# Editing a minibinder against YtxJ

The target was the bacillithiol system redox-active protein YtxJ from Croceimicrobium: MNIRTLTDPAQFEEIDQVSEQEFAIIFKHSTRCVISAMAWNRLQRDWDEHLSDLPVYFLDLIKYRTTSDAVSRHYGVDHESPQLILLKEGRVQYQTSHNGINVKDIKELVNG

The starting minibinder had 92 residues: SRRERERERMKSLMNFIMDLLSALKSFLKDNKDVIKKASKKDRKKVKKMKRKAKKLKKQAKKAKTPEQAQKVANKLMKVAYTIQSIVDKALQ

Here is the predicted structure of the unmutated complex.
């Protein structure tokens, strides 16, 4: 799994550029929340070699609240936790939360 | 087919419910001492939530549609948030 950290809104330009050639993921996580931790662990456990190079930007929303708010404003999505946002060409292709976060759906979107 | 898509969604929801039950069980075990220090009211609430989680597991096994399983998943998430909130309070 190609894990990067998202800590600063200045990184949105990088994320958008990365998403021009391939998909990019922003994963919003509350590090003290049992549901967020479970969702993150499920994502890592089920991660497939076909997705291994897809960059996943991990955002600790407790530590970086300002950046989490900026994600909602920049990409035009309502905040949820945990939340997964799939980007292509700087635009949201898919977003989901809680039980909707699964590798199978990501694979179908990326490979379809 | 529509039946295959519904079966896949049911399987995904059941996996989520079981994973959440497992995570909640581990969380309770890891925070047993913290919960012992919680108020009497909060300790009783944790016991009530544990019983509710057991009932929700049985309800999940009886679910026949994705909508029924989703309702169980939603209720189980609420149980998990309640227990999480009690533990967070006891740590402060």
């Amino acid at each position: 799994m190609n894990i990067r950290t998202l800590t600063d809104p200045a990184q949105f330009e990088e994320i958008d550029q990365v998403s021009e050639q391939e998909f990019a993921i922003i994963f919003k996580h509350s590090t003290r929340c049992v549901i967020s931790a479970m969702a993150w662990n499920r994502l890592q456990r089920d991660w497939d070699e076909h997705l291994s190079d897809l960059p996943v930007y991990f955002l600790d929303l407790i530590k970086y609240r300002t950046t989490s708010d900026a994600v909602s404003r920049h990409y035009g999505v309502d905040h949820e936790s945990p939340q997964l946002i799939l980007l292509k060409e700087g635009r949201v292709q898919y977003q989901t939360s809680h039980n909707g976060i699964n590798v199978k759906d990501i694979k179908e979107l990326v490979n379809g | 087919s529509r039946r295959e898509r519904e079966r896949e969604r049911m399987k995904s929801l059941m996996n989520f419910i079981m994973d959440l039950l497992s995570a909640l069980k581990s969380f309770l075990k890891d925070n047993k001492d913290v919960i012992k220090k919680a108020s009497k009211k909060d300790r009783k609430k944790v016991k009530k939530m544990k019983r509710k989680a057991k009932k929700l597991k049985k309800q999940a096994k009886k679910a026949k549609t994705p909508e029924q399983a989703q309702k169980v998943a939603n209720k189980l998430m609420k149980v998990a948030y309640t227990i999480q909130s009690i533990v967070d309070k006891a740590l402060q």

The target's site included a loop (T31, R32, C33) and a helical surface running from hydrophobic V34, I35 and M38 to polar N41, R42 and R45. Binder helix 1 initially laid F16, D19, L20 and A23 against M38, while helix 3 reached R32, V34, I35, H98 and N99. All structures were predictions, and binding effects were estimated from those models rather than measured.

## A to G at position 23

The modelled interaction got much stronger. In helix 1, A23 had rested on target M38, whereas G23 only grazed V34, A37, M38 and N41. The pose shifted: binder S22 gained hydrogen bonding to target N41 and binder L24 met V34, while some contacts of binder F16, Y81 and Q84 were lost. Removing the methyl group probably let the helix settle more favorably. This mutant became the reference, the design that further edits were made on and compared with.

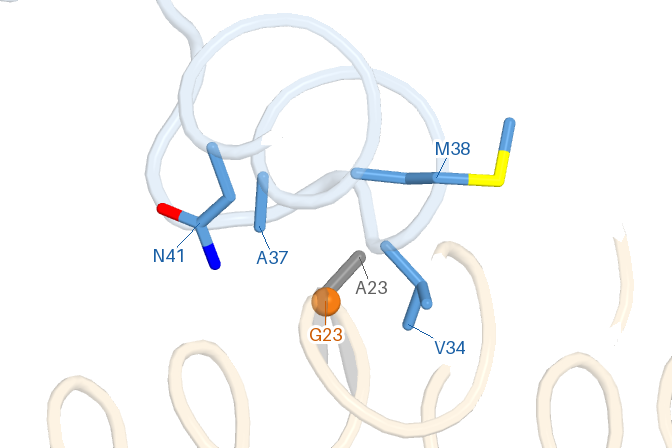
A to G at position 23 near target V34, A37, M38 and N41, with the old binder overlaid on the new pose (old side chain gray, new orange, target blue). In every panel, a dashed line is a polar contact in that particular model; the description keeps to bonds found in a majority of the models.

## F to H at position 27

The predicted effect was negative, so F27 stayed. In the reference, this helix 1 ring lay across target R32, C33 and V34, but histidine reached only V34. The smaller, more polar ring apparently covered the loop less well.

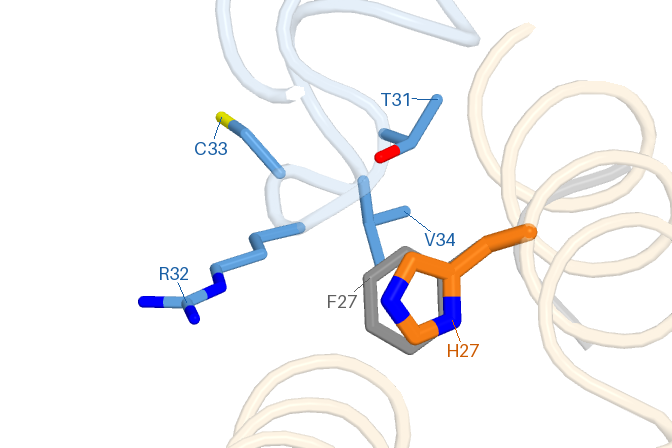
F to H at position 27 beside target T31, R32, C33 and V34.

## L to M at position 20 and S to D at position 26

Together these helix 1 edits strengthened the modelled interaction, and both were carried forward. Position 20 still touched target M38, and position 26 still hydrogen-bonded to N41. Nearby, binder N15 and D19 gained packing against target R45, although D19 left M38 and binder S22 traded hydrogen bonding to N41 for packing. Flexible methionine may have fitted better, or aspartate may have been a better acceptor, but neither was tested alone.

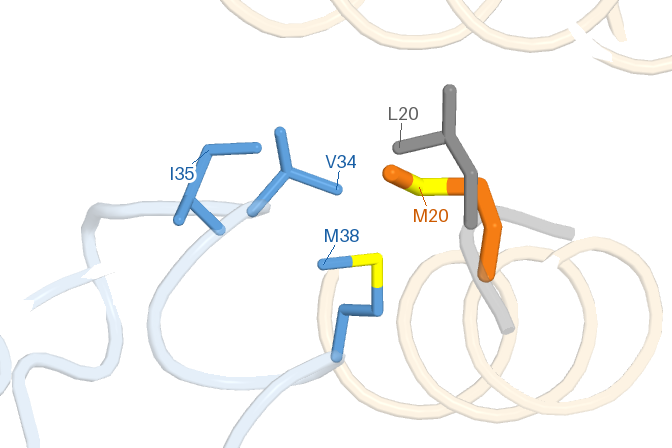
L to M at position 20 with target V34, I35 and M38.

## D to E at position 30 and Y to F at position 81

This pair had a strongly negative predicted effect and was dropped. E30 in helix 1 kept target T31 and added a hydrogen bond to H29, while F81 in helix 3 kept I35 and added V34. Binder Q84 lost its hydrogen bond to the target R32 backbone, which may have mattered, but the contacts did not readily explain so large a decline.

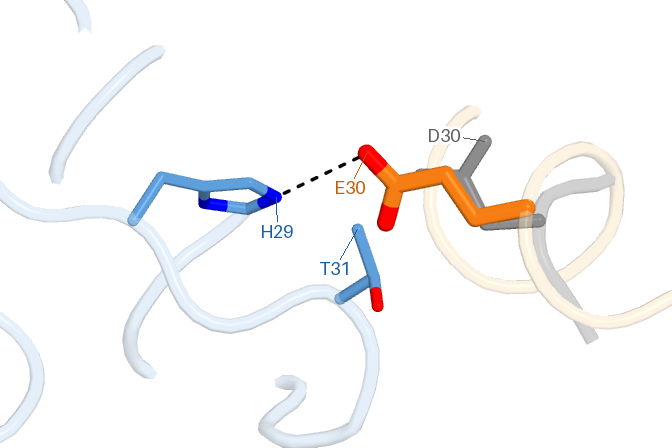
D to E at position 30 near target H29 and T31.

## F to W at position 16 and D to S at position 19

The modelled interaction grew stronger, making this mutant the reference. In helix 1, the larger W16 extended from target M38 to R42. S19 gave up aspartate's salt bridge to target R45 and sat against N41 and R42. Binder M18 and S22 engaged R45 instead, and binder M77 gained contact with I35. The rearrangement as a whole seemingly outweighed the lost charge pair.

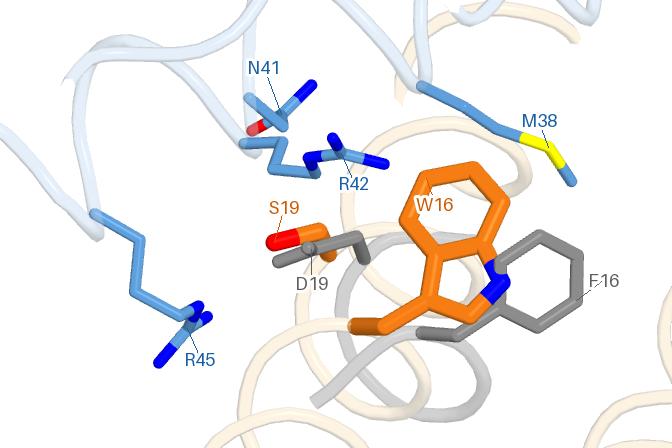
F to W at position 16 and D to S at position 19 among target M38, N41, R42 and R45.

## S to H at position 19 and Q to W at position 84

The predicted effect was severely negative, and the reference stood. No reliable pose emerged. S19 had fitted against target N41 and R42, and Q84 in helix 3 had hydrogen-bonded to the backbone of R32 and V34. Either bulky ring could have crowded its site.

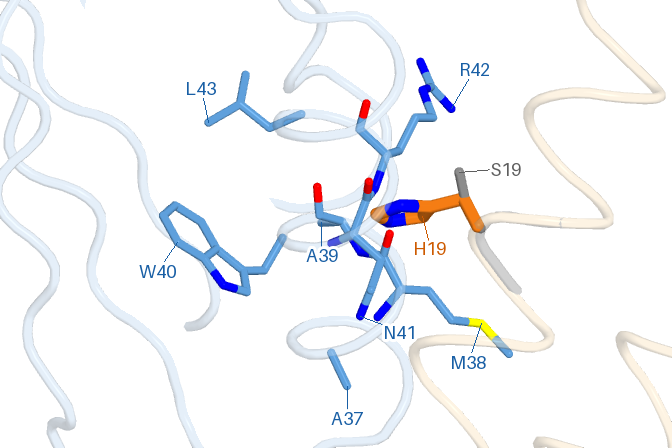
S to H at position 19, overlaid on the reference pose near target M38, N41 and R42.

## M to F at position 77

Phenylalanine weakened the modelled interaction and was not kept. M77 in helix 3 had spanned target I35 and M38, while F77 touched only I35. A flexible chain probably followed this hydrophobic surface better than a rigid ring.

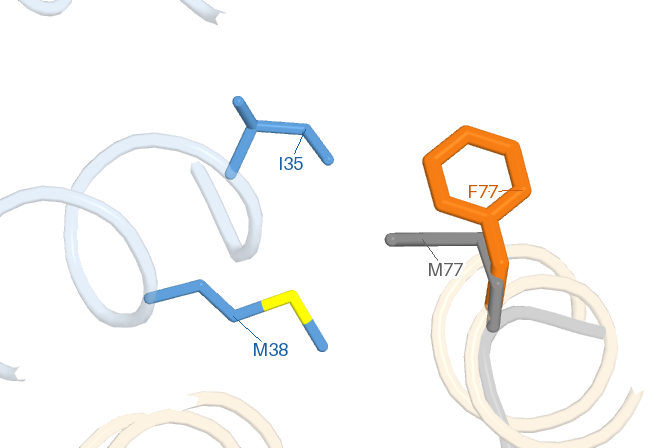
M to F at position 77 beside target I35 and M38.

## W to D at position 16 and M to D at position 18

The predicted effect was roughly neutral, leaving the reference in place. D16 lost tryptophan's packing against target M38 and only brushed R42, while D18 still lay against R45. Negative charge near these arginines may have offset the lost packing.

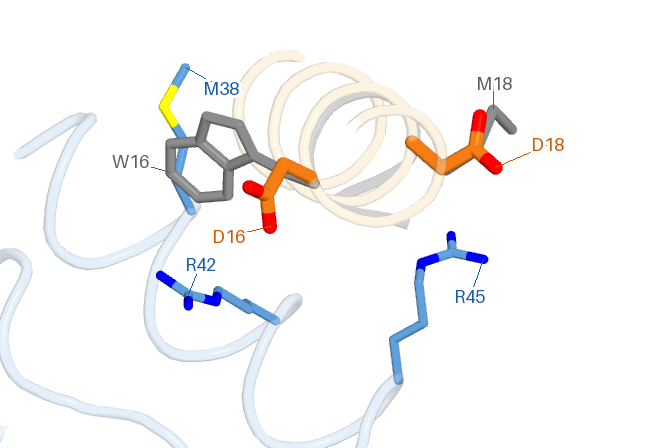
W to D at position 16 and M to D at position 18 with target M38, R42 and R45.

## D to A at position 88 and L to K at position 91

The modelled interaction became far weaker, and both edits were discarded. Near the end of helix 3, L91 had rested on target R32, with D88 just within reach. The mutant could not be placed with confidence. Removing an acid and adding a base beside arginine plausibly caused repulsion.

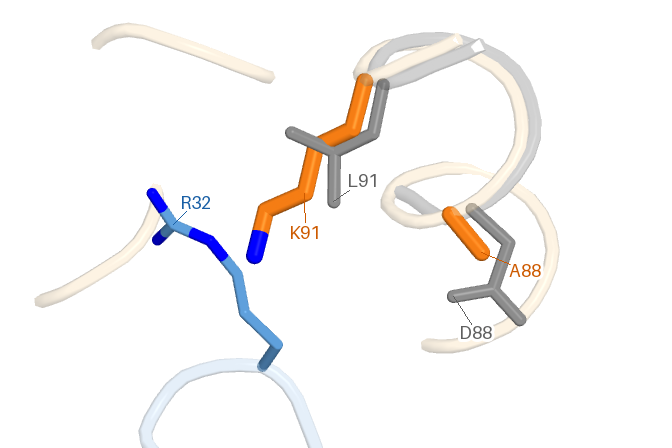
D to A at position 88 and L to K at position 91, overlaid on the reference pose by target R32.

## M to L at position 18 and F to V at position 27

A negative predicted effect ruled out this pair. L18 preserved the contact with target R45, but V27 kept only V34, losing R32 and C33. Binder N15 and M77 also lost packing, and binder N31 lost its hydrogen bond to R32. The resemblance to the H27 mutant suggested position 27 as the cause without isolating it.

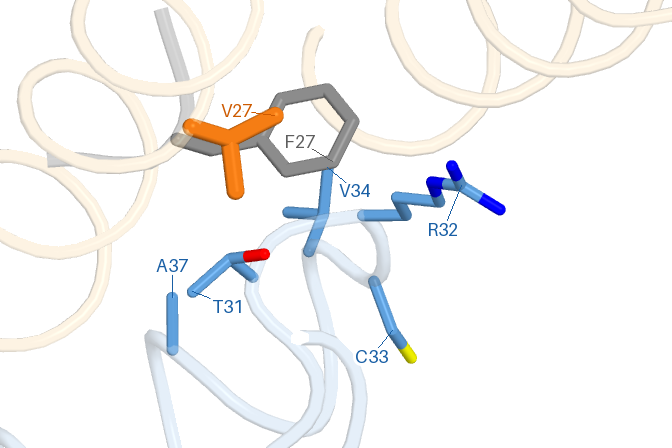
F to V at position 27 near target R32, C33 and V34.

## F to P at position 27

Proline made the modelled interaction much weaker and was rejected. There was no trustworthy pose to inspect. Besides removing the ring from the target loop, proline lacks a backbone NH and probably distorted helix 1.

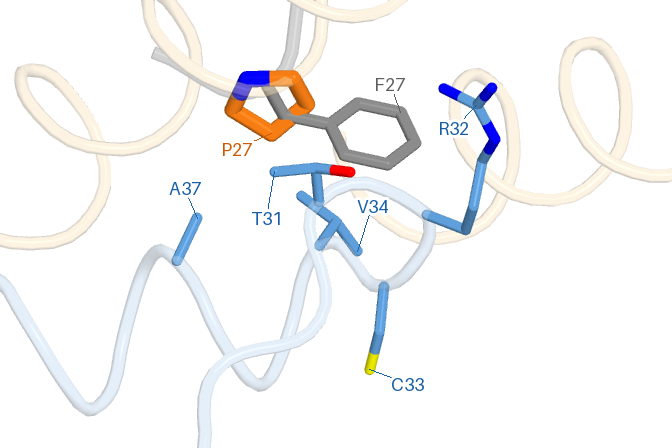
F to P at position 27, overlaid on the reference pose near target R32, C33 and V34.

## G to A at position 23

Restoring alanine had a large negative predicted effect, so glycine remained. The methyl group pressed against target A37 and M38. Binder S19 gained contacts, but binder W16, M18 and M77 lost their packing against R42, R45 and I35, respectively. This supported the idea that even a small side chain here disturbed how the helices sat together.

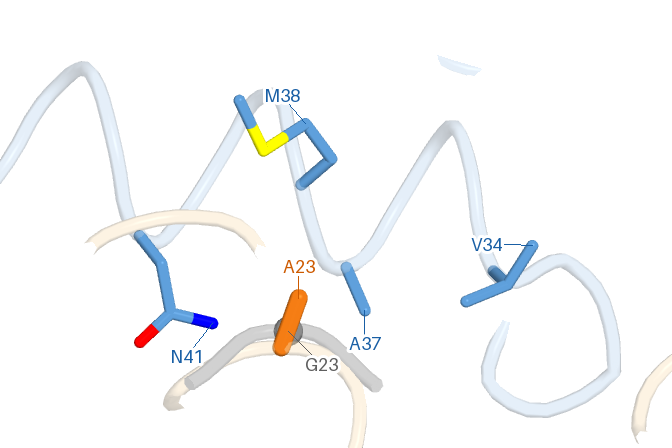
G to A at position 23 facing target V34, A37, M38 and N41.

## Y to V at position 81 and Q to Y at position 84

The modelled interaction weakened sharply, and neither helix 3 edit was retained. The pose was too uncertain to assign contacts. Valine may have fallen short of target I35, and tyrosine at 84 was unlikely to reproduce glutamine's hydrogen bonds to the target backbone.

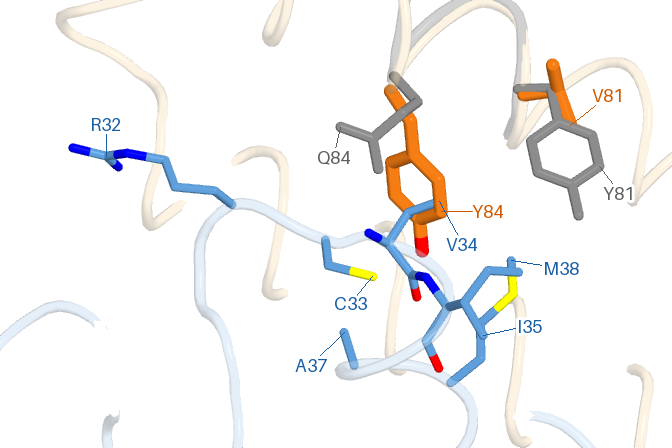
Y to V at position 81 and Q to Y at position 84, overlaid on the reference pose near target R32, V34 and I35.

## N to W at position 31

Here the predicted effect was strongly negative, and N31 stayed in helix 1. Tryptophan kept the hydrogen bond to the target T31 backbone and lay against T31 and R32. However, the hydrogen bond to R32 disappeared, as did binder D30's contact with T31. Bulk seemed a poor substitute for a compact polar fit.

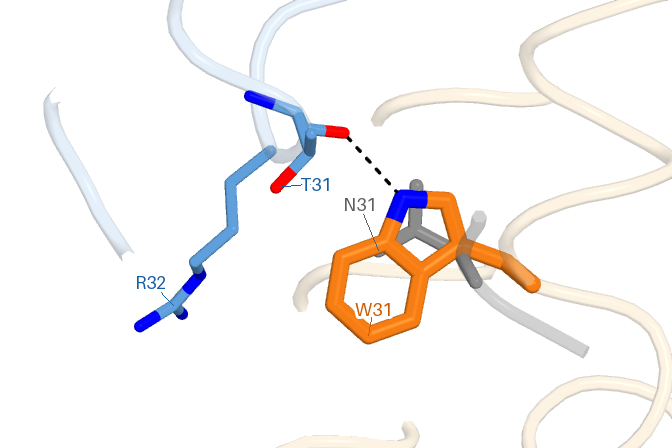
N to W at position 31 beside target T31 and R32.

## F to A at position 27

With alanine, the modelled interaction got weaker and the reference was unchanged. Like histidine and valine, A27 touched target V34 but lost R32 and C33, again suggesting that phenylalanine's reach across the loop mattered.

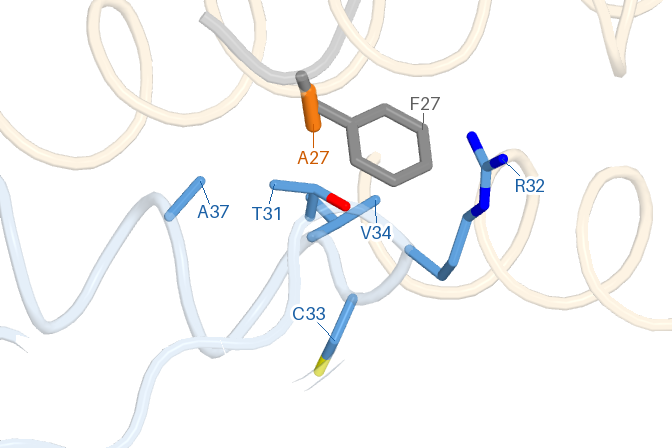
F to A at position 27 with target R32, C33 and V34.

## M to K at position 18 and F to D at position 27

The predicted effect was heavily negative, and the pair was set aside. No dependable pose was found. Lysine could have repelled target R45, while aspartate would have put a charge against hydrophobic V34.

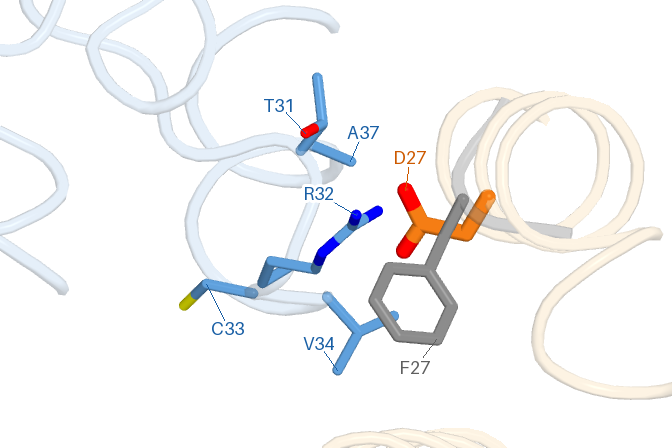
F to D at position 27, overlaid on the reference pose near target R32, C33 and V34.

## D to S at position 26 and Q to N at position 84

Shortening both side chains weakened the modelled interaction, so neither edit was kept. S26 lost the hydrogen bond to target N41, whereas N84 preserved glutamine's contacts with R32 and V34. That pointed tentatively to position 26, although serine there had bonded to N41 in an earlier reference.

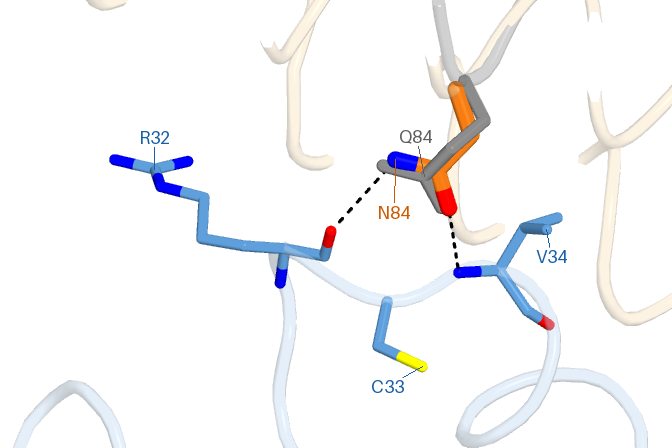
Q to N at position 84 beside target R32, C33 and V34.

## N to L at position 31 and Q to D at position 84

The modelled interaction got far weaker, and the reference held. The mutant's placement was unreliable. Leucine's side chain cannot hydrogen-bond to the target loop, and aspartate lacks glutamine's amide donor, so either edit could have loosened the fit around target R32.

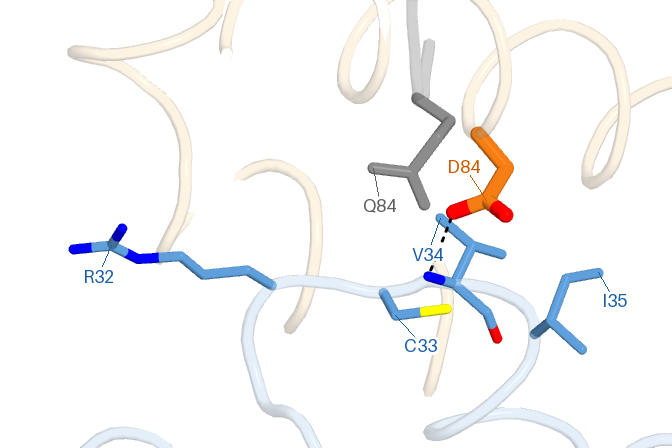
Q to D at position 84, overlaid on the reference pose near target R32, C33, V34 and I35.

## The final design and what the predictions favored

The best design, with a much stronger modelled interaction than the start, carried W16, S19, M20, G23 and D26: SRRERERERMKSLMNWIMSMLSGLKDFLKDNKDVIKKASKKDRKKVKKMKRKAKKLKKQAKKAKTPEQAQKVANKLMKVAYTIQSIVDKALQ

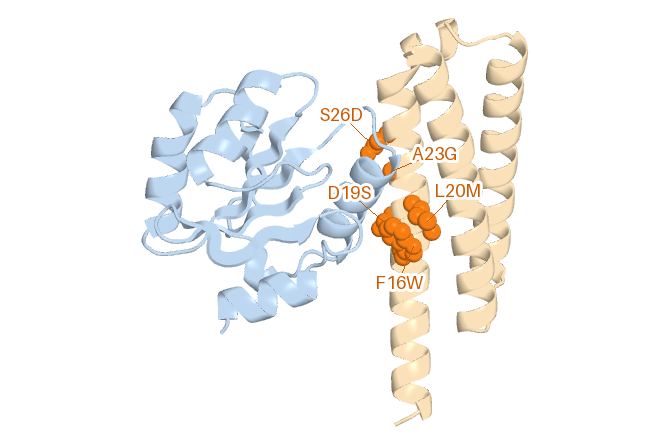
The final complex, with the target pale blue, the binder pale orange and side chains that differ from the start as orange spheres.

The predictions most clearly favored glycine at binder position 23, opposite target A37 and M38. Single edits also supported phenylalanine at 27 across target R32 to V34, a small amide at 31 for the loop, and flexible methionine at 77 over I35 and M38.

Evidence from paired edits was less direct. It favored methionine at 20, an acceptor at 26 for target N41, a small residue at 19, and an amide at 84 for the target backbone, along with keeping binder D30, Y81, D88 and L91. Positions 16 and 18 were more tolerant, accepting either hydrophobic side chains or a pair of acids.

The models disfavored proline or smaller residues at 27 and bulk at 31. Less certainly, they also argued against large rings at 84 and positive charge facing target R32 or R45.